The target here is pyridoxamine 5'-phosphate oxidase from Rhizobiaceae, an enzyme that helps make the active form of vitamin B6. The sequence used may be one domain of it.

Target sequence: MLTQDLAEFCQSGVSVILAARSARGLAIAGLALACRITSEGRMRILLRGPANGPILAALDADSPIAVTFSEPCTHRSIQVKAPRAARADVEAGDTEEIERQGRSFGEQLIRIGYTPRFADHYRAYRRDEIVALEFLPTDAFVQTPGPGAGEQLA

The binder is a 70-residue minibinder, which served as the first reference.

Starting design: MFRFLLEYFDLDDGNEDDPPPFTNDLEEILEVLKGFTVQSVYVDDDGLVQISFSNDDLSVVLVVFEDDDD

Predicted complex (target, then binder):
């Protein structure tokens, strides 16, 4: 589904924002810490459970999911969509990727004017609060503001 | 001093008139959020605040943290 370039972007120092809808159609956002992509092309999204209760509840109720990846220094953004996402066990290596991707994101925040303290607190987490979501993306779109926004990538 | 990070995301396909996805400018944040409804608020032990907003089309996350640096 995703090209190598898109997969590298999604696993780089980008923000990872989730969107879903409640059964009544209410839009709900969530904030994640990292993305991993398996050799089979499944996405694993790693997020703080307590910070994201409402969106996790929507996904548990079979909401479709959209995930937007945005790079602070360039504003480059892509969105992937899937008809559902499921909880998965936290795996070996998830923490290492959260740390690697979070450091890269924090460096970009600093370059656009945030302090190191802000960047550190944005990406901070307790290991016991991490939730993993998995899905196979079915669509990908340009979300970068400007010409071409909304065009399908895959 | 409080620092703000607004992360803006379109639930539908992107629009070329969408604002940049990151801003630290409180006046810009307030203008973007007109007409949005707060969907959730989370405050962690260190005082980081994560607020989710949405309207009919868009969903936004605002992150706020008080930075001791003046």
């Amino acid at each position: 589904m995703l090209t190598q370039d898109l997969a590298e972007f999604c696993q780089s120092g980008v923000s990872v924002i989730l969107a879903a809808r409640s059964a009544r159609g209410l839009a709900i956002a969530g904030l994640a810490l990292a993305c991993r992509i398996t050799s089979e092309g499944r996405m694993r999204i790693l997020l703080r459970g307590p910070a994201n209760g409402p969106i996790l509840a929507a996904l548990d109720a079979d909401s479709p999911i959209a995930v937007t990846f945005s790079e602070p220094c360039t504003h480059r953004s892509i969105q992937v969509k899937a008809p559902r996402a499921a909880r998965a066990d936290v795996e070996a290596g998830d923490t290492e990727e959260i740390e690697r991707q979070g450091r890269s994101f924090g460096e970009q925040l600093i370059r656009i004017g945030y302090t190191p303290r802000f960047a550190d607190h944005y990406r901070a987490y307790r290991r016991d609060e991490i939730v993993a979501l998995e899905f196979l993306p079915t669509d990908a779109f340009v979300q970068t503001p400007g010409p071409g926004a909304g065009e399908q990538l895959a | 001093m409080f620092r703000f990070l607004l992360e803006y995301f379109d639930l539908d396909d992107g629009n070329e008139d969408d604002p940049p996805p990151f801003t630290n400018d409180l006046e810009e944040i307030l203008e973007v959020l007109k007409g949005f409804t707060v969907q959730s608020v989370y405050v962690d032990d260190d005082g980081l605040v994560q607020i989710s907003f949405s309207n009919d089309d868009l969903s936004v996350v605002l992150v706020v943290f008080e930075d001791d640096d003046d």

Binder strand 1 ran along the target's strands. Its F9 packed on target I17 and T68, while E7 hydrogen-bonded to S15 and Y122. Nearby, L5 packed on Y114, F118 and Y122. The loop after strand 1 carried D13, which formed a salt bridge with K81, and then P21 and F22, which covered S70 and its neighbors. Strands 2 to 4 completed the interface: D44 paired with R48, S52 and S54 hydrogen-bonded to the backbones of A29 and A27, and F65 packed on F118 and H121. At the far end, D68 paired with R117.

Every structure and every binding effect described below was computed, and none was measured in a laboratory.

The F9M, D18P variant was assessed against this starting point, and its predicted binding was stronger than that of the reference. On strand 1, M9 kept the contacts with I17 and T68 and added L18, A19, A66, V67 and Q79. In the loop, D18 had only grazed P145, whereas P18 packed on Q143 and A149. Both replacements put nonpolar side chains into fuller contact, which may explain the gain, though the two were not separated. This design became the reference.

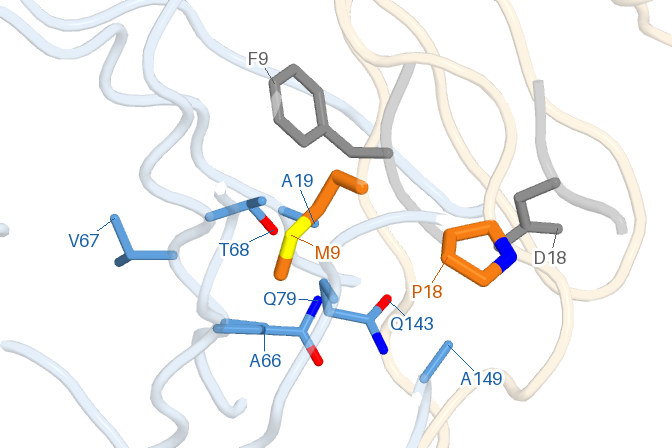
Close-up of F9M and D18P, with the old side chains in gray, the new ones in orange and target residues A19, A66, V67, T68, Q79, Q143 and A149 in blue. Only one of the repeated predictions is pictured each time, with dashes for its possible hydrogen bonds; a bond that most other predictions lack is treated as absent in the text.

With P18V and F65L, there was reason to expect weaker binding to the target. V18 still packed on Q143 and A149 and also reached P145. On strand 4, L65 touched the same three residues as F65 had: R117, F118 and H121. However, L65 is smaller and not aromatic, so it may have covered them less well. D67 also lost its hydrogen bond to T115. The pair was tested together, so neither replacement can be singled out, and the reference stayed as it was.

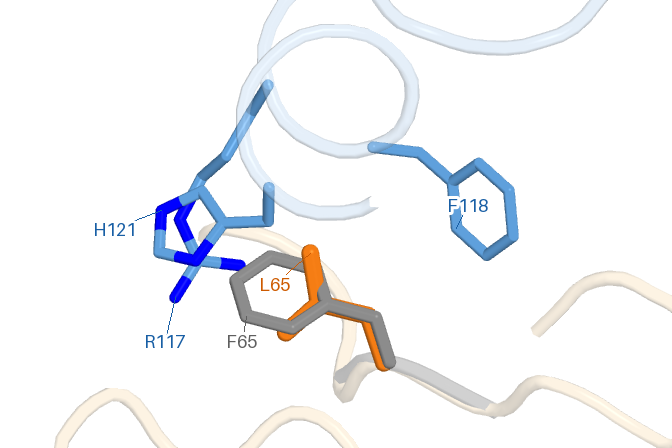
Close-up of F65L beside target residues R117, F118 and H121.

E7Q, D13G and S59A together likely made the binder tighter than the reference. Q7, on strand 1, kept the hydrogen bonds to S15 and Y122 without the negative charge of E7. In the loop, G13 gave up the salt bridge with K81 and the packing on F141. On strand 4, A59 sat more lightly against A27 and A29 than S59 had. Elsewhere, V61 and V63 gained packing on L31. That extra nonpolar contact may have outweighed the lost salt bridge, but the share of each replacement is unknown. All three were carried forward in the new reference.

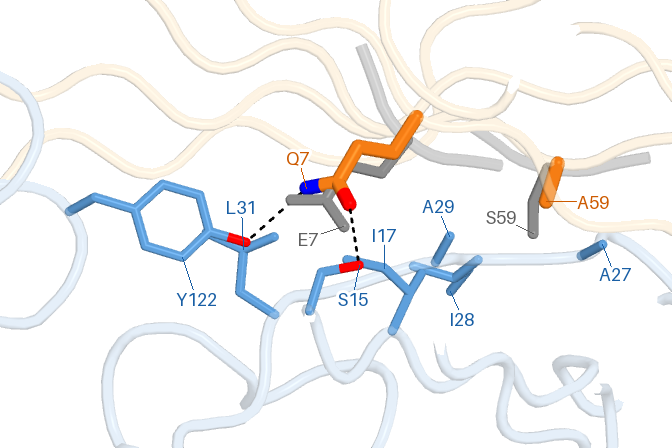
Close-up of E7Q and S59A, with target residues S15, I17, A27, I28, A29, L31 and Y122.

Next came the mutant P21L, D44E, Q50A, with target binding predicted to be diminished. In the loop, P21 had packed on S70, H75 and P145, but L21 made only light contact with S70, H75 and S77. On strand 3, Q50 had packed on L31, and the shorter A50 scarcely reached it. On strand 2, E44 preserved the salt bridge with R48. The lost packing at positions 21 and 50 is a plausible cause, though the two cannot be told apart. The reference was kept.

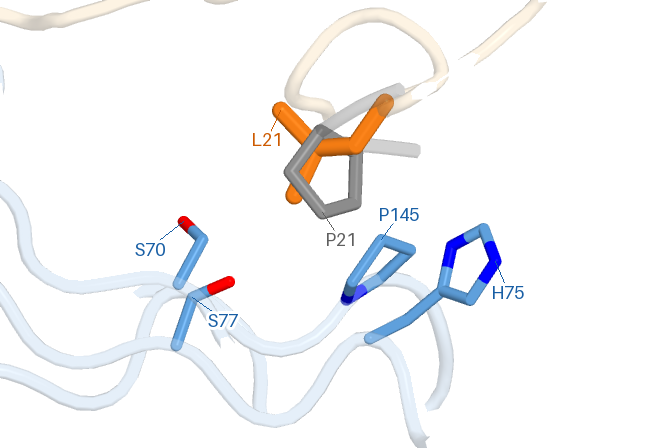
Close-up of P21L, with target residues S70, H75, S77 and P145.

For S40A and Y42E, both on strand 2, the read was probably no real difference in affinity. S40 had made slight contact with I28 and P54, and A40 made none that lasted. Y42 had packed on P50 and A51, while the charged E42 kept only A51. This edge of the interface seemed tolerant, although two opposing effects could also have canceled. The replacements were not adopted.

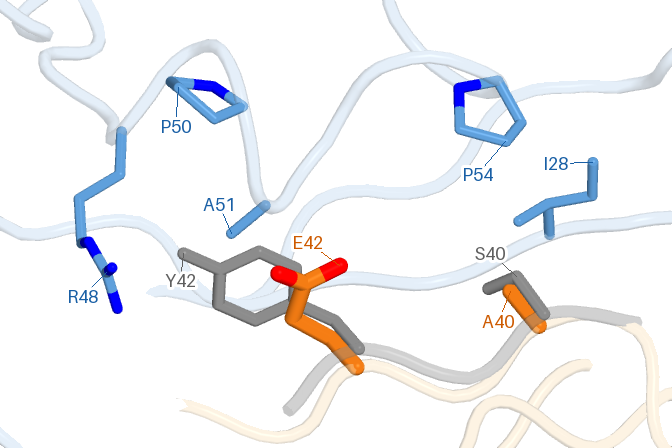
Close-up of Y42E and S40A, with target residues I28, R48, P50, A51 and P54.

The N15T variant was assessed on its own, and its predicted binding was on par with that of the reference. Position 15 lies in the loop after strand 1, where its backbone hydrogen-bonded to Q143 and G150. Both bonds remained with T15. Because they come from the backbone, swapping one small polar side chain for another probably mattered little. The reference still held N15.

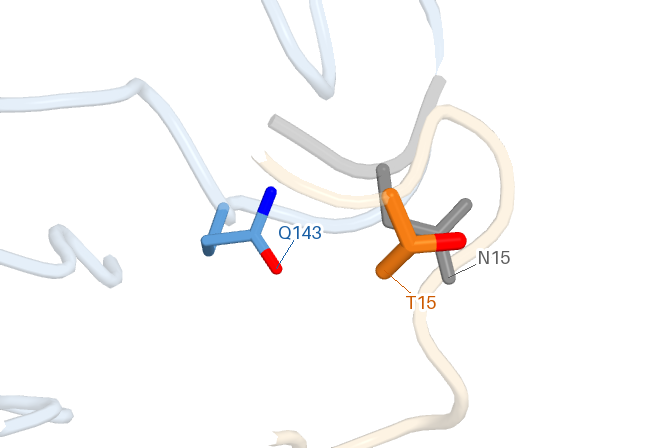
Close-up of N15T, with target residue Q143.

There was reason to expect that Y8H and D67E would make binding neither stronger nor weaker. On strand 1, Y8 only brushed T68, and so did H8. On strand 4, E67 kept both the hydrogen bond to T115 and the packing on it, as its similar acidic side chain would suggest. The reference was unchanged.

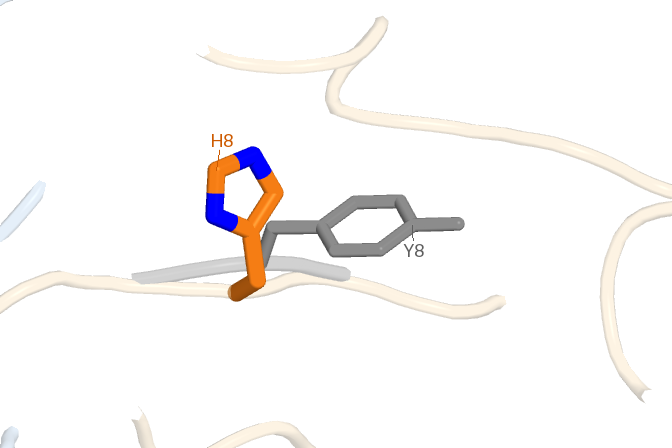
Close-up of Y8H, where no target residue is close enough to be drawn.

F4Y, P18M and L48Y likely made the binder looser than the reference. On strand 1, Y4 retained the backbone hydrogen bond to Y114, which does not depend on the side chain. On strand 3, Y48 still packed on H121 and Y122. The clearest change was in the loop, where P18 had packed on Q143 and A149 but M18 made only faint contact with Q143 and P145. N15 also lost its backbone hydrogen bond to Q143. The weakened loop contact may have contributed, but the design changed three positions at once. It was set aside.

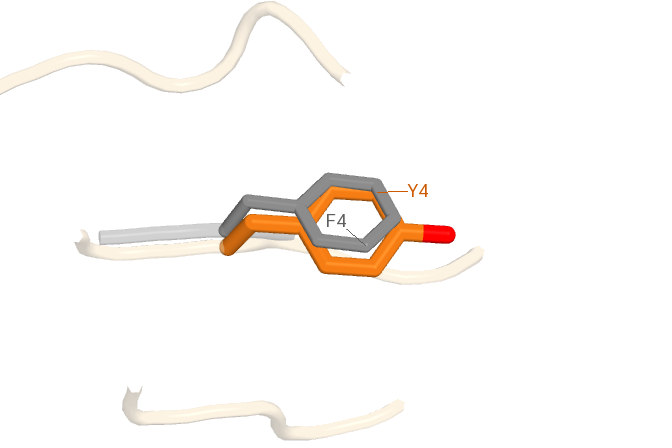
Close-up of F4Y, where no target residue is close enough to be drawn.

Next was the mutant F22Y, F65W, E66Q, with target binding predicted to be preserved. In the loop, Y22 gained hydrogen bonds to S15 and to the backbone of S70, but no longer packed on F105. On strand 4, W65 packed on R117, F118 and H121 just as F65 had, and Q66 lost a slight contact with R117. The added polar contacts may have been offset by the lost packing. None of the three replacements entered the reference.

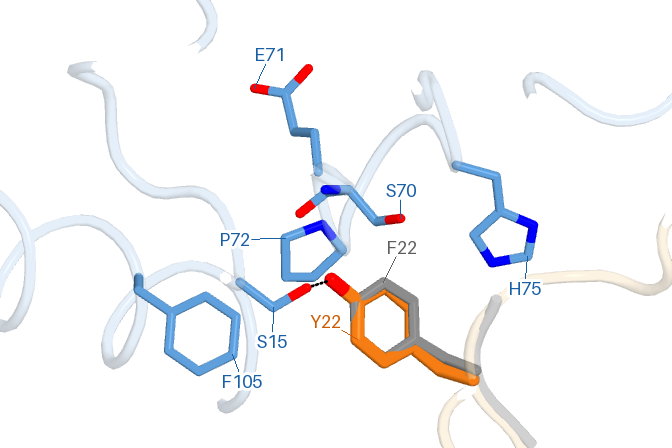
Close-up of F22Y, with target residues S15, S70, E71, P72, H75 and F105.

For Q39R, the read was again probably no real difference. On strand 2, R39 packed on L26 and I28 exactly as Q39 had. The added positive charge found no acidic partner on the target, which fits the lack of a predicted gain. Q39 stayed in the reference.

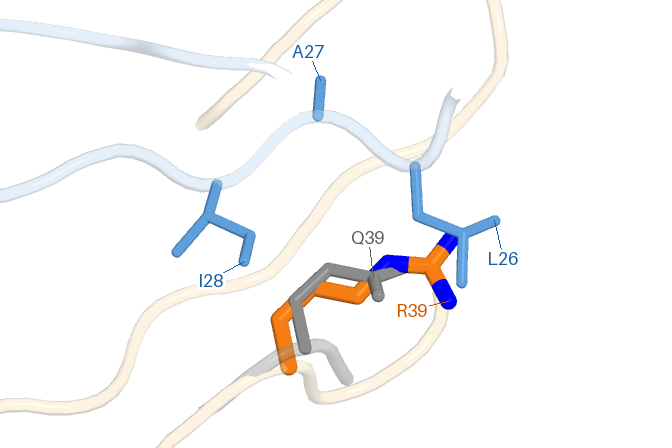
Close-up of Q39R, with target residues L26, A27 and I28.

The V60F, D67Q variant was assessed next, and its predicted binding was on par with that of the reference. Both positions are on strand 4. V60 made only marginal contact with A29, and the larger F60 did no more. Q67 kept the hydrogen bond to T115 and the packing on it, so a negative charge did not appear necessary for that contact. The reference remained in place.

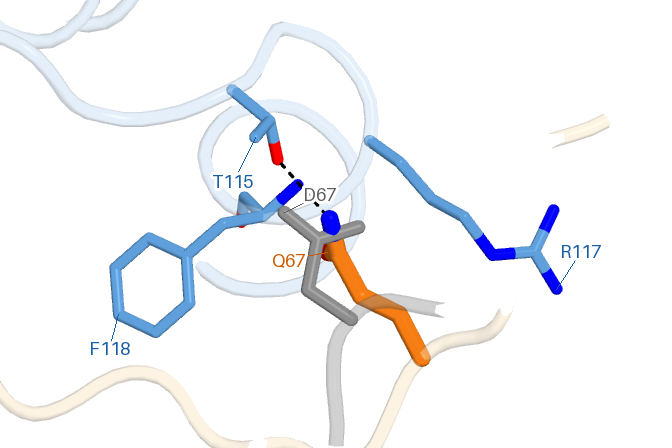
Close-up of D67Q, with target residues T115, R117 and F118.

With L5R and M9F, both on strand 1, there was reason to expect weaker binding. L5 had packed on Y114, F118 and Y122, but R5 kept only Y122. M9 had packed on six target residues, from I17 to T68, and F9 kept only A19. A charged side chain probably suited the aromatic patch at position 5 poorly, and the loss of contact around position 9 was extensive. The design does not show which replacement cost more. The reference kept L5 and M9.

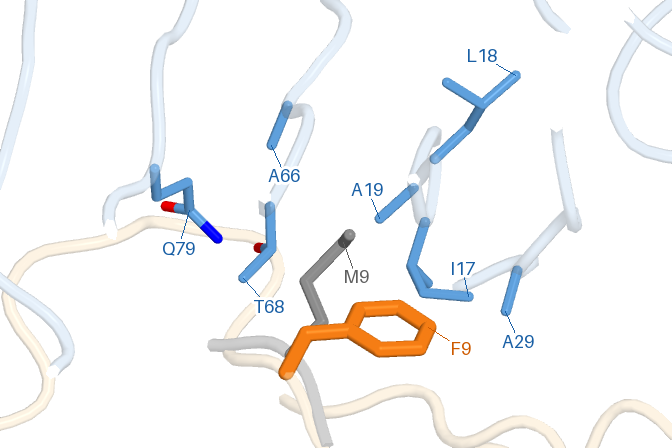
Close-up of M9F, with target residues I17, L18, A19, A29, A66, T68 and Q79.

N24P, a single loop replacement, likely made the binder tighter than the reference. P24 packed on Y114, as N24 had, but with a less polar side chain that may suit an aromatic neighbor better. Other contacts shifted as well: G13 gained a backbone hydrogen bond to Q143, while N15 lost its own. P24 was carried into the new reference.

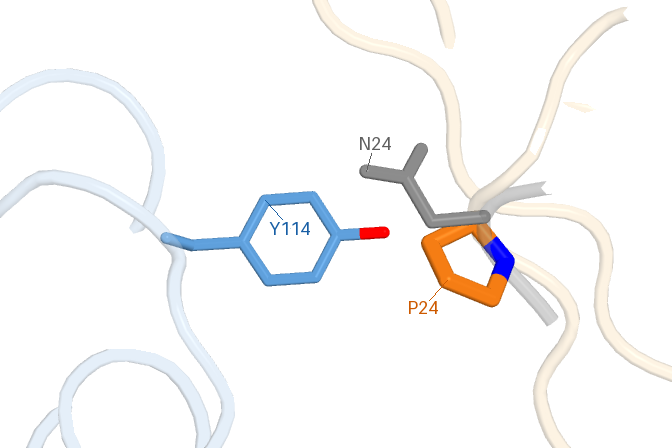
Close-up of N24P, with target residue Y114.

Next was the mutant G13A, with target binding predicted to be enhanced. In the loop, A13 kept the backbone hydrogen bond to Q143 and added packing on F141. L11 lost a backbone hydrogen bond to K81. The small nonpolar methyl group against F141 probably accounts for the improvement. With A13 in place, this design became the reference.

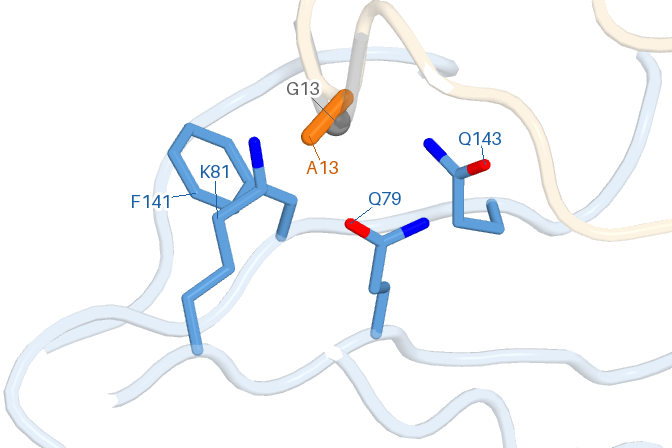
Close-up of G13A, with target residues Q79, K81, F141 and Q143.

For N15M, the read was probably a loss in affinity. In this reference, N15 only skimmed A149 and G150, while M15 formed backbone hydrogen bonds to Q143 and G150. V61 lost its packing on I17, but other contacts appeared, so the contacts do not clearly explain the result. N15 was retained.

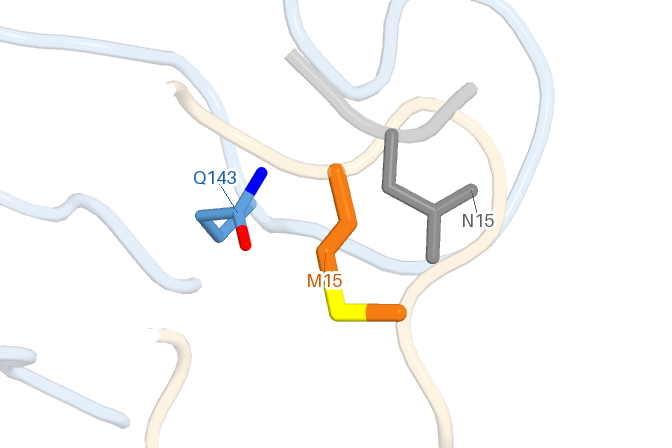
Close-up of N15M, with target residue Q143.

The V60A variant was assessed alone, and its predicted binding was weaker than that of the reference. On strand 4, A60 touched A29 as lightly as V60 had. Q39 lost its packing on I28, yet Q7, F22 and S40 each gained a contact. The contact changes leave this result unexplained. V60 stayed.

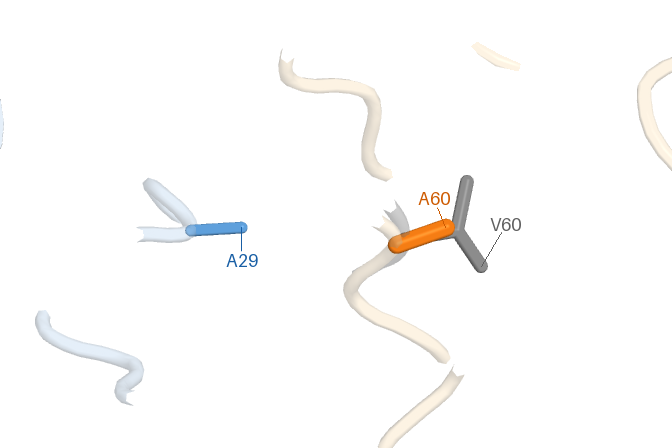
Close-up of V60A, with target residue A29.

With G14K, N15M and Q39R, there was reason to expect much weaker binding. In the loop, K14 lost a faint contact with F141, and M15 touched A149 and G150 only lightly, as N15 had. On strand 2, R39 again kept the packing on L26 and I28. Around the loop, A13 lost its backbone hydrogen bond to Q143 and P18 lost its packing there. That disruption may underlie the large drop, but the three replacements were not separated. The reference was unchanged.

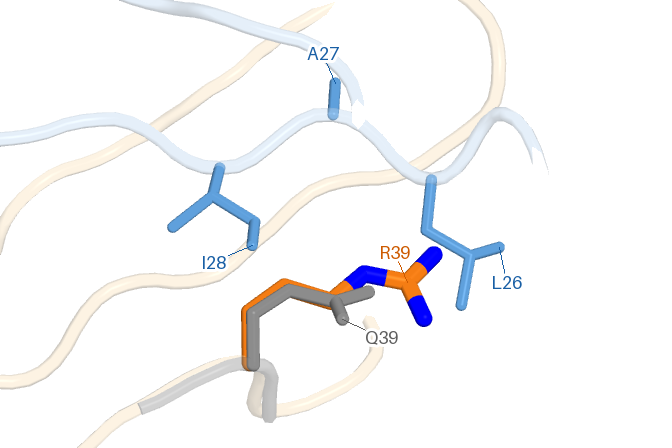
Close-up of Q39R in the design that also carried G14K and N15M, with target residues L26, A27 and I28.

The best design overall was therefore the one completed by G13A. It differed from the start by E7Q, F9M, D13A, D18P, N24P and S59A, and was predicted to bind far better.

Final design: MFRFLLQYMDLDAGNEDPPPPFTPDLEEILEVLKGFTVQSVYVDDDGLVQISFSNDDLAVVLVVFEDDDD

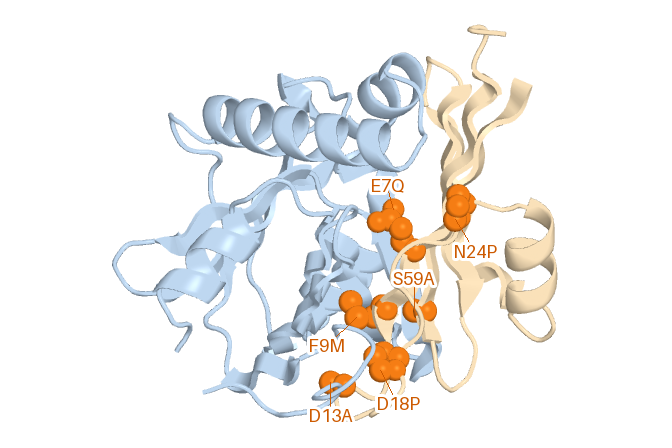
The whole final complex, with the target in pale blue, the binder in pale orange and the side chains that differ from the start shown as orange spheres.

The predictions favor a binder that lays nonpolar side chains along this target's strands. Position 9 mattered in that respect: methionine, spread over I17 to Q79, was favored over phenylalanine in both comparisons, though each included another replacement. Position 5 faces Y114 and F118 and appears to need a nonpolar residue such as leucine, while arginine there came with a predicted loss. At position 65, an aromatic side chain is the safer choice over R117, F118 and H121.

The loop wants compact, mostly nonpolar residues. Alanine at 13 beat glycine, and proline at 24 beat asparagine, each in a single-replacement test. Proline at 18 was favored over aspartate, valine and methionine, but always in combination. Proline at 21 also looks worth keeping, with the same caution. Methionine at 15 is best avoided, since asparagine and threonine were predicted to do equally well and methionine worse.

Polar groups help where they have a partner. Glutamine at 7 held S15 and Y122, aspartate at 44 paired with R48, and aspartate, glutamate and glutamine at 67 all held T115. Glutamine and arginine at 39 were interchangeable when tested alone. Valine at 60 should stay rather than become alanine, even though the contacts do not show why.